Interviewer: The target is a DUF4123 domain-containing protein from Burkholderiales, possibly just one domain of it.

Target sequence: MMWTDVAALAYQPSCAFPESSQLQDNTYRHPRAGWPGRLFAALANCTHFATVRQAVMSRLPFLTLHSDVRDVVYVSWLVDAAAAQRLLPAGVVLWQRDGKTPFTVLTYRHGHFGPALLGPLRKLLPSPLQSNWRLYLDHTPAGAPAVPCVYFLKNIMDSLPHALGTRLFSDILPTHLADNMTLEVTATQARCAITPGAGSAPLLDVQADITAEHGLDADWQQLFGNWRDAVAFLACQDAAIAHVPRNGKLVFGEIDLPVDVGQVQALTALRADCGLLGQLPPLSTPFAFLVPKVAFKALSERLL

Starting minibinder: MSERREITAYYRNGDPLVISYEADAEIDDVIEKAIEASRQRRLEAPESERASLSTFTDEQLAEVVEMLLRRQERR

Structure prediction before any mutation:
Amino acid sequence: MMWTDVAALAYQPSCAFPESSQLQDNTYRHPRAGWPGRLFAALANCTHFATVRQAVMSRLPFLTLHSDVRDVVYVSWLVDAAAAQRLLPAGVVLWQRDGKTPFTVLTYRHGHFGPALLGPLRKLLPSPLQSNWRLYLDHTPAGAPAVPCVYFLKNIMDSLPHALGTRLFSDILPTHLADNMTLEVTATQARCAITPGAGSAPLLDVQADITAEHGLDADWQQLFGNWRDAVAFLACQDAAIAHVPRNGKLVFGEIDLPVDVGQVQALTALRADCGLLGQLPPLSTPFAFLVPKVAFKALSERLL
Amino acid sequence: MSERREITAYYRNGDPLVISYEADAEIDDVIEKAIEASRQRRLEAPESERASLSTFTDEQLAEVVEMLLRRQERR
Repeated sequence: MMWTDVAALAYQPSCAFPESSQLQDNTYRHPRAGWPGRLFAALANCTHFATVRQAVMSRLPFLTLHSDVRDVVYVSWLVDAAAAQRLLPAGVVLWQRDGKTPFTVLTYRHGHFGPALLGPLRKLLPSPLQSNWRLYLDHTPAGAPAVPCVYFLKNIMDSLPHALGTRLFSDILPTHLADNMTLEVTATQARCAITPGAGSAPLLDVQADITAEHGLDADWQQLFGNWRDAVAFLACQDAAIAHVPRNGKLVFGEIDLPVDVGQVQALTALRADCGLLGQLPPLSTPFAFLVPKVAFKALSERLL
Repeated sequence: MSERREITAYYRNGDPLVISYEADAEIDDVIEKAIEASRQRRLEAPESERASLSTFTDEQLAEVVEMLLRRQERR
């Protein structure tokens, strides 16, 4: 495969979206017009169902999820910490240094994403693409154990059953369905893209070369010292939280994502365009890396 | 003589289950101890609290304990 217009792609501007709080708004809109899309949006946004489901499921054991995740493309920017803090609900404290904090978009391919209790039958399940957009916490909020933790701003998938399933049966993943979503990793390059159509998924366009050089630019060195420490911080997180608008609470989930930092590949971003960066203007060049493979588990979810 | 360590798992209502173990204990022994501690806590609890203490299956608790022990070794 050949890259024919890499330099031209590197200069595409960020998409401008209406100013309103798009990073905070996770209301589902379906990517295609028509009554089936209106039905899916009504289901995905139904607060009565979510309330009843939470009441029932809080009395049951959590349904543990497994996935053999592949080709995890991380892209991060340093952004103004005060601006990022304003996106977080009360009681959620952002990690920051020198007025800056990382904002990360990771995009990856699942391997048979589904309930662990299915055992070998999990191999019958599809393997969607997912993109997760997050900020990093200084510490966990009240009621949660003290672990490295992120705040989920956006979640995007390319599979309708997974988008609806995560919305109907979980509070922590307010998934948007992409109209089109791609992820391609070759021996020399990584590419990923998200287009929303008429829907609520944000725009993403990333193109990067795989490189052997483990360097940080000056802005990143001020926060992390070296490449390996930056990668470990950005990738190795033990839990996540999200805001649940229907009741104003936080939801907390524990994950097991045993990233082997020694296997991480450096990326040089040739193009890293994220349609919602207008609300979090970057203060740095993008920092990118690739985790080739990791066994993911979602182990718990509860309201705080 | 081995150092004592603790891990804490959380039920869905947020109540903690603390598991104390010796640093040289085998992982399967810590898992068995955790499962037994959870069962005993349910048996000793008032009827009104038992549902909230039943939000781990043995398999789930084993997975959580394995994860917690791996995290403990990063210290």

Designer: All structures and binding effects discussed here are predictions, and none has been measured.

Interviewer: The first step makes two edits to the binder, G14D and T57K. What happens?

Designer: The pair brings a large predicted loss. G14, in the binder's second strand, only grazes the target's R302, while T57, in a loop, rests against the target's P61. The variant has no reliable bound arrangement, so I can't describe new contacts. Aspartate may restrict a backbone that needs glycine's freedom, or a long, charged lysine may sit poorly against proline.

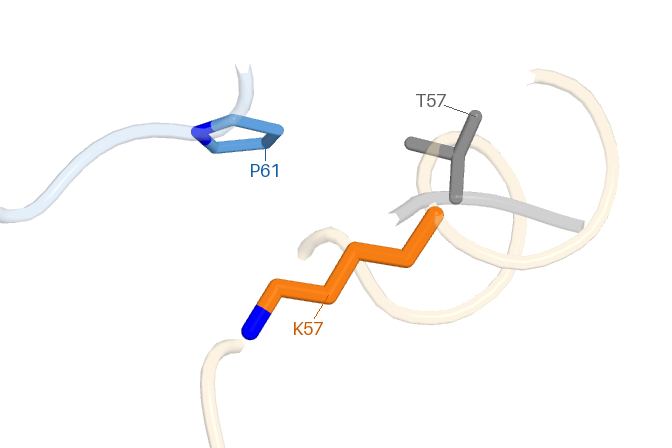
T57K is shown near the target's P61, with the old side chain gray, the new one orange and target residues blue. Throughout, dashed lines are the polar contacts of just the one model drawn; the text follows the consensus of the predictions, so the two can differ.

Interviewer: What about Q60E with R71K, both in the binder's third helix?

Designer: They are expected to reduce affinity sharply. The binder's Q60 hydrogen-bonds to the backbone of the target's F62. Its R71 forms salt bridges with the target's D238 and E254 and hydrogen-bonds to the backbone of D238 and I255. Glutamate lacks glutamine's donor group, and lysine offers fewer bonding directions than arginine. Either could matter, but the variant's placement is too uncertain to tell.

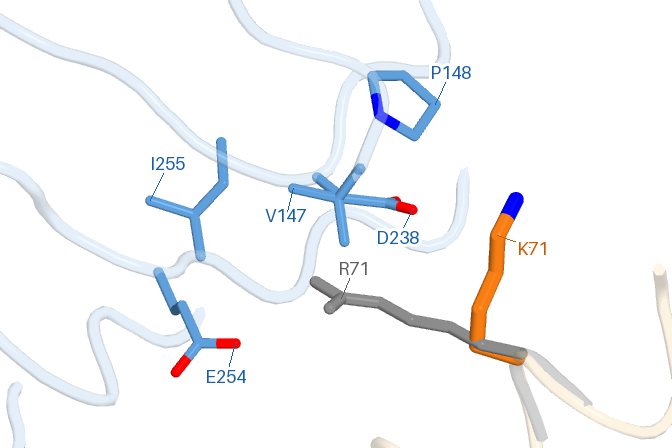
R71K is laid onto the earlier design's pose, near the target's D238, E254 and I255.

Interviewer: And Q60R together with R74K?

Designer: That is also a large predicted loss, with no dependable pose. The binder's R74, near the end of the third helix, originally forms a salt bridge with the target's D238, and lysine keeps the charge with less reach. At position 60, arginine can donate hydrogen bonds but may be too long to reproduce glutamine's link to the target backbone.

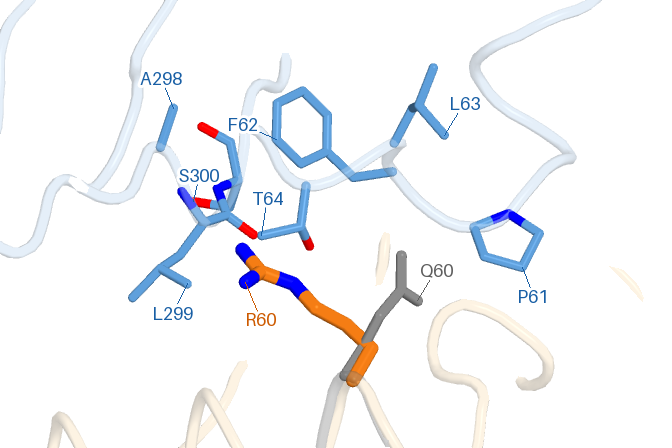
Q60R is laid onto the earlier design's pose, near target residues including P61, F62 and T64.

Interviewer: Suppose those positions get smaller residues, Q60G and R74N?

Designer: Affinity is expected to fall steeply, and the complex is again unresolved. Glycine has no side chain to reach the target's F62 and tends to loosen a helix. Asparagine can't form a salt bridge with the target's D238. Since both go in together, I can't divide the blame.

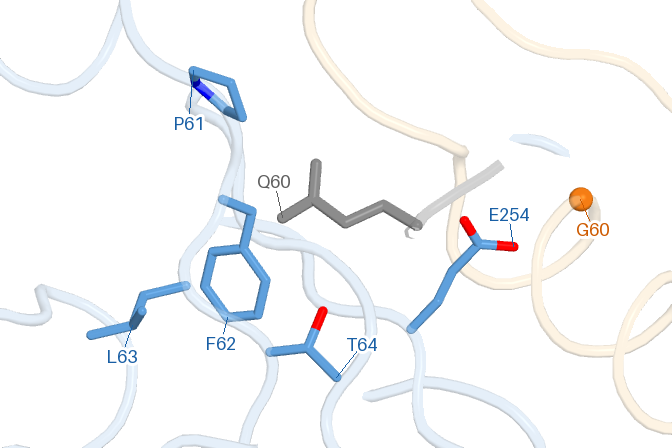
Q60G is laid onto the earlier design's pose, near target residues including P61, F62 and T64.

Interviewer: What does R71K do alone?

Designer: It gives a predicted loss, though a milder one. Lysine still lies against the target's D238 and keeps that salt bridge, but loses the bridge to E254 and both backbone hydrogen bonds. The binder's E63 also loses its hydrogen bond to the target's H66, and its M67 leaves the target's D256. Extra packing by the binder's Y10 against the target's G143, A144 and R302 doesn't compensate.

I infer that this site suits arginine's broad guanidinium group, which can engage several oxygens at once. The steeper fall in the second step suggests that Q60E adds harm of its own there.

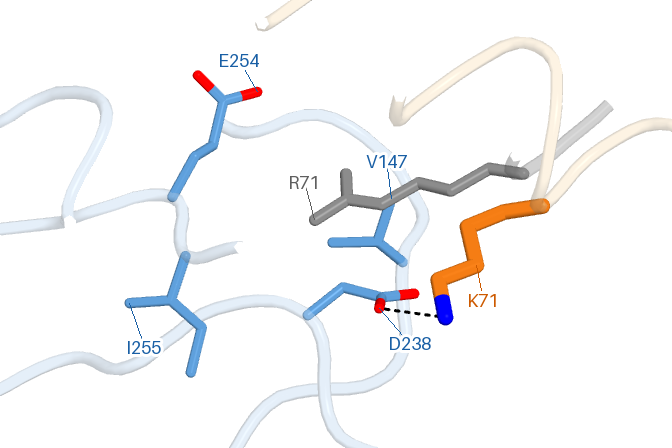
R71K is shown with the target's V147, D238, E254 and I255.

Interviewer: How do G14N and E63R fare?

Designer: They are expected to reduce affinity, and the binder's position becomes uncertain. E63, on the binder's third helix, forms a salt bridge with the target's K297, hydrogen-bonds to H66 and packs against K297 and L299. Arginine would put a positive charge beside that lysine, a plausible source of repulsion. Replacing the binder's G14 near the target's R302 may contribute too.

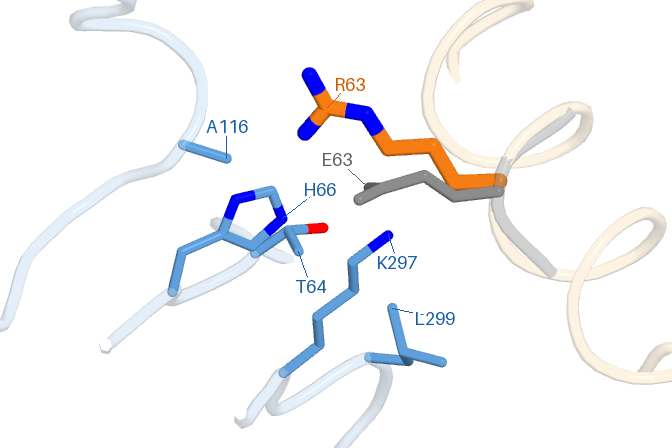
E63R is laid onto the earlier design's pose, near target residues including H66, K297 and L299.

Interviewer: Next is S52A, in the binder's second helix.

Designer: This is a predicted gain, and it replaces the starting sequence as the best design so far. Neither serine nor alanine makes a lasting contact with the target, but other residues pick some up. The binder's R12 now packs against the target's S58, and its T55 lies against the target's F62 and forms a backbone-to-backbone hydrogen bond with it. Alanine favors helices, so it may help position the following loop, though the contacts don't establish that.

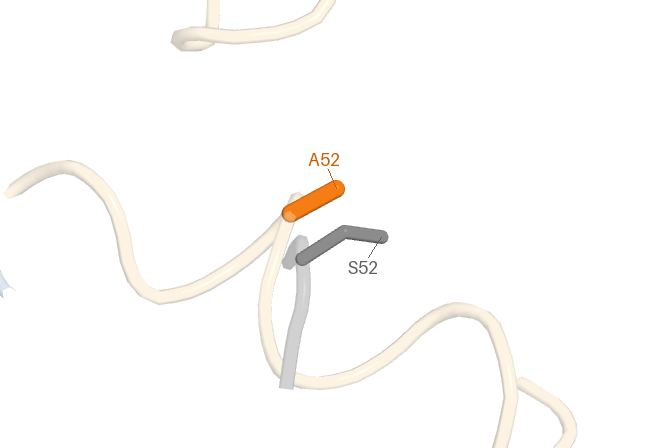
S52A is shown on the binder, with no target residue close enough to be drawn.

Interviewer: With S52A in place, what comes of S38A and V64R?

Designer: Together they are expected to enhance affinity, so both join the best design so far. Position 38, in the binder's first helix, has no stable target contact before or after. In the third helix, V64 just brushes the target's L299, whereas R64 forms a salt bridge with the target's E254 and hydrogen-bonds to the backbone of L299. A long, positive side chain seems able to reach partners that valine can't use. That is the more visible explanation, but S38A could help by steadying its helix.

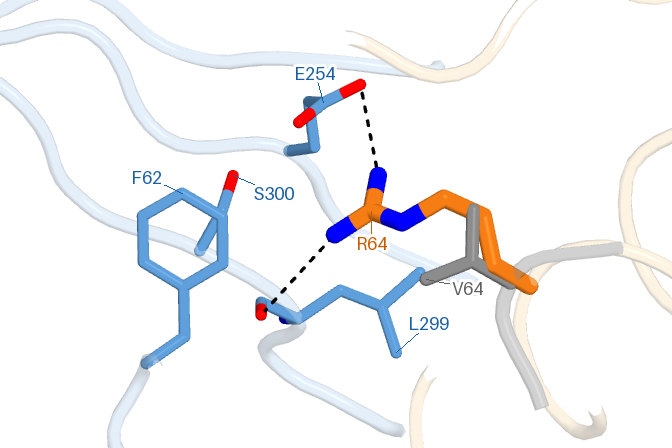
V64R is shown with the target's F62, E254, L299 and S300.

Interviewer: Now E63Q with R71F?

Designer: The predicted loss is large, and no convincing complex emerges. Glutamine removes the charge that pairs the binder's E63 with the target's K297. In the best design so far, the binder's R71 bridges to the target's D238 and hydrogen-bonds to the backbone of I255, and a phenylalanine ring can do neither. Two charged attachments are removed at once.

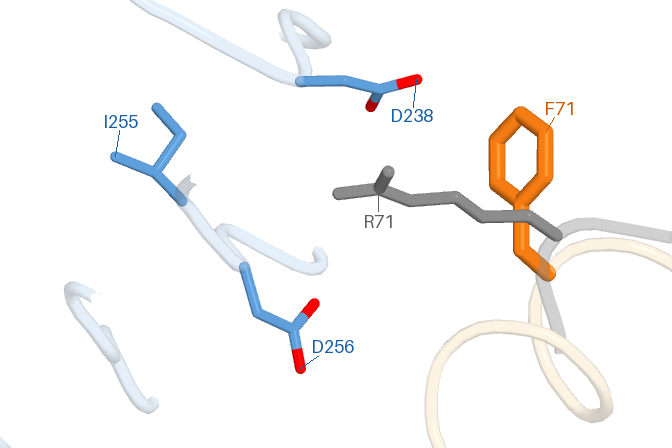
R71F is laid onto the earlier design's pose, near the target's D238, I255 and D256.

Interviewer: What about R12P and E63A?

Designer: Expect a much lower affinity, with no trustworthy pose. R12 sits in a binder loop, where it hydrogen-bonds to the backbone of the target's M57, S58, L60, P61 and E301 and packs against S58 and F62. Proline has no donor for those bonds and constrains the loop. Alanine at binder position 63 also gives up the acid that engages the target's H66 and K297.

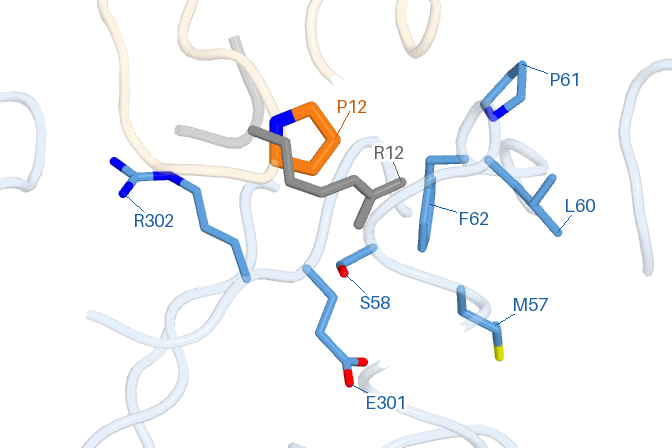
R12P is shown with the target's M57, S58, L60, P61, F62, E301 and R302.

Interviewer: And if E63A is paired with R12G instead?

Designer: A large predicted loss results here too, without a clear placement. Glycine is flexible, so proline's rigidity is unlikely to be the whole explanation for the previous step. Both remove arginine's hydrogen bonds to the target backbone. Both variants also carry E63A, however, so neither isolates binder position 12.

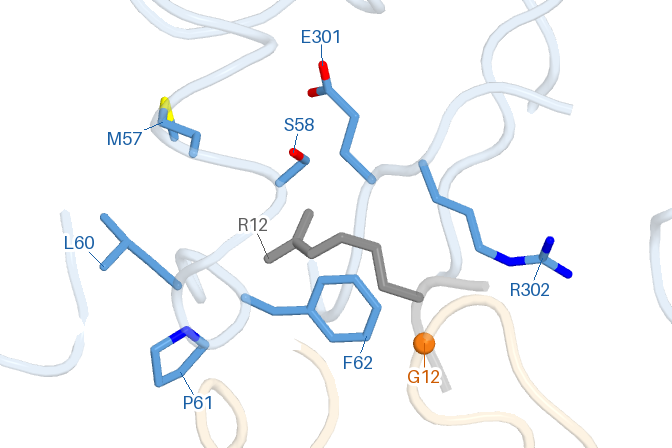
R12G is laid onto the earlier design's pose, near target residues including M57, S58, F62 and E301.

Interviewer: Then take R12G with R71K.

Designer: That combination is expected to reduce affinity greatly, and its contacts can't be read with confidence. The binder keeps E63 this time, but loses the arginine that grips the backbone around the target's L60 and alters the one beside the target's D238. R71K alone costs less on the starting design, which suggests that R12G matters, although the backgrounds differ.

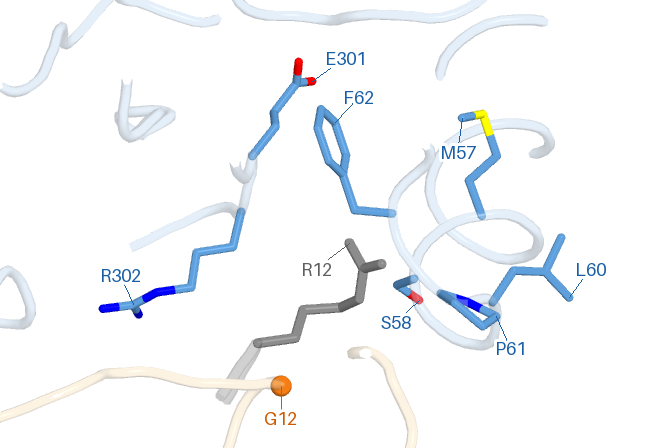
R12G is shown with target residues including M57, S58, L60, F62 and E301.

Interviewer: What is the effect of E63Q by itself?

Designer: Even alone, it produces a large predicted loss. The binder's glutamate has a salt bridge to the target's K297, a hydrogen bond to H66 and packing against K297 and L299. Glutamine holds no steady target contact at all. The two side chains are almost the same size, so the negative charge is probably what secures this position. That fits the variants carrying alanine or arginine here, though charge alone doesn't explain why the arginine variant loses less.

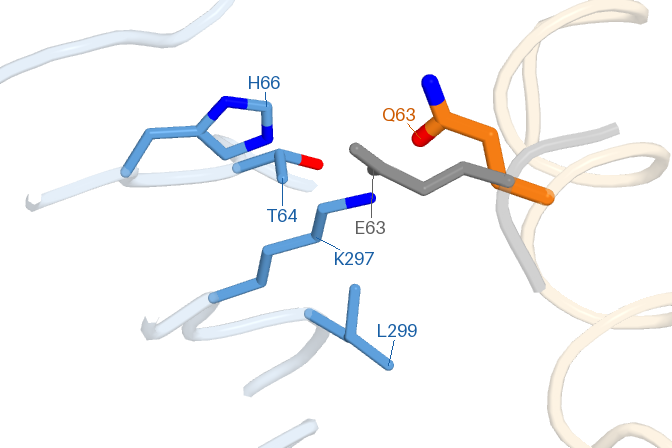
E63Q is shown with the target's T64, H66, K297 and L299.

Interviewer: How about R12E and M67K?

Designer: They bring a heavy predicted loss and leave the bound arrangement in doubt. Glutamate at binder position 12 can't donate hydrogen bonds to backbone carbonyls, and may be repelled by them. M67, on the binder's third helix, packs against the target's D256 and L299. Lysine could in principle pair with that aspartate, but any benefit is hidden in this combination.

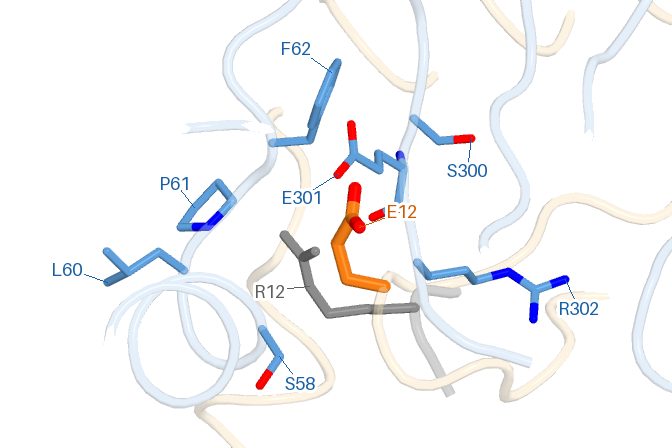
R12E is shown with target residues including S58, L60, F62 and E301.

Interviewer: The next edits are T55S and R70E.

Designer: Affinity is expected to rise, and both are carried into the best design so far. In the binder's loop, S55 keeps threonine's packing and backbone hydrogen bond with the target's F62, so the methyl group seems dispensable. On the third helix, R70 gives up its salt bridge to the target's D256, and E70 makes no persistent target contact.

The binder's R71 now bridges to D256 instead, and its R64 packs against the target's L299, while its E63 and M67 lose their packing there. Removing one of several nearby arginines may let another settle better, but neither edit is tested alone.

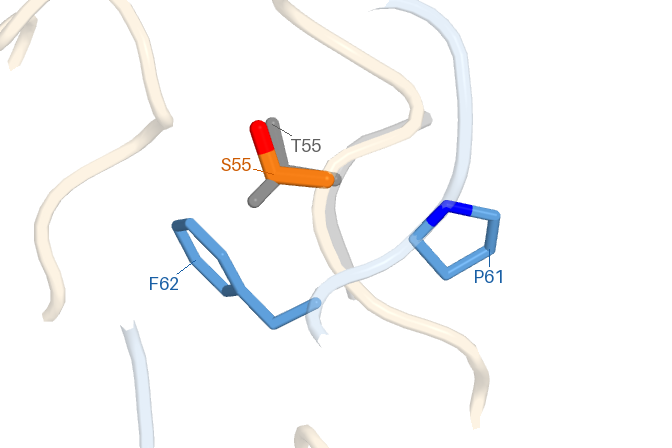
T55S is shown with the target's P61 and F62.

Interviewer: On that design, what does R12I do?

Designer: It causes a large predicted loss. Isoleucine still touches the target's S58, but the hydrogen bonds to the backbone of M57, S58, L60 and E301 vanish, as does the packing on F62. The binder's S55 and F56 also lose contact with F62. New packing between the binder's R74 and the target's P258 doesn't make up for it. This single edit suggests that R12 both attaches to the target and supports neighboring contacts, which hydrophobic bulk can't do here.

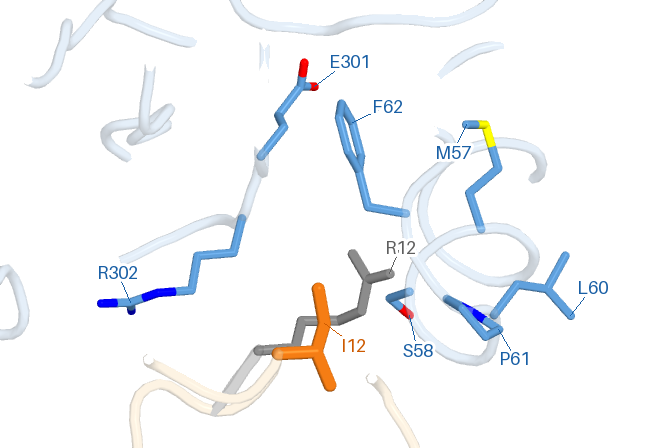
R12I is shown with target residues including M57, S58, L60, F62 and E301.

Interviewer: And R12T combined with R71H?

Designer: The pair is expected to reduce affinity substantially, with no well-defined pose. Threonine can hydrogen-bond, but is probably too short to span the target backbone sites that the binder's R12 reaches. Histidine is shorter than arginine and mostly neutral, making it an unlikely substitute for the binder's R71 between the target's D238 and D256.

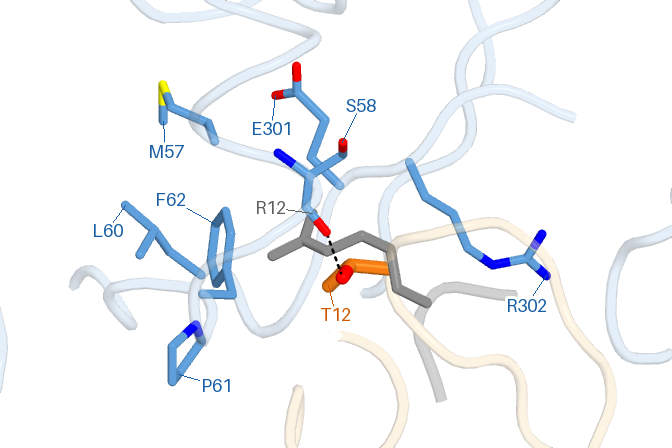
R12T is shown with target residues including M57, S58, L60, F62 and E301.

Interviewer: Which design comes out best overall?

Designer: The one carrying S38A, S52A, T55S, V64R and R70E. It shows a large predicted gain over the start, and its interface is modelled with confidence.

Final sequence: MSERREITAYYRNGDPLVISYEADAEIDDVIEKAIEAARQRRLEAPESERAALSSFTDEQLAERVEMLLERQERR

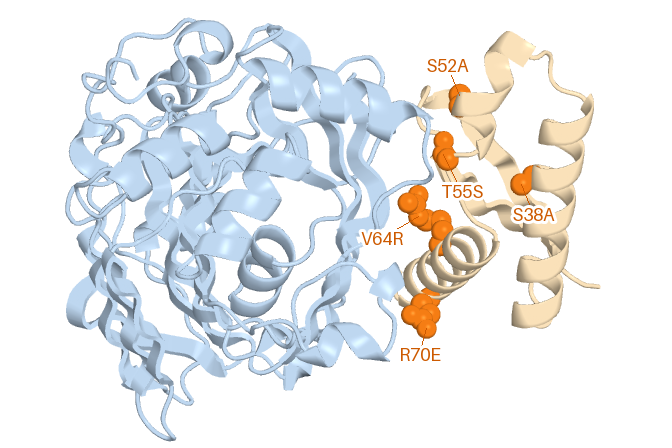
The final complex is shown with the target pale blue, the binder pale orange and the side chains that differ from the start as orange spheres.

Interviewer: So what does this target want from a binder?

Designer: The predictions favor arginine at binder position 12, bonding to the target backbone at M57, S58, L60 and E301. They favor glutamate at 63, facing the target's H66 and K297, and arginine at 71, engaging the target's D238, D256 and I255 backbone. Single edits support all three. With less direct evidence, they favor arginine at 64 for the target's E254, and glutamine at 60 for the target's F62 backbone and T64.

Around these, the binder's S55, F56 and T57 cover the target's P61 and F62, its Y10 meets the target's P145, and its M67 rests on the target's D256. Alanine at binder position 52 is favored despite making no steady contact, while position 70 needn't keep its salt bridge.

The predictions argue against removing the charge at binder position 63 or replacing the arginines at 12 and 71. Even substitutions that look conservative, such as E63Q and R71K, are expected to reduce affinity.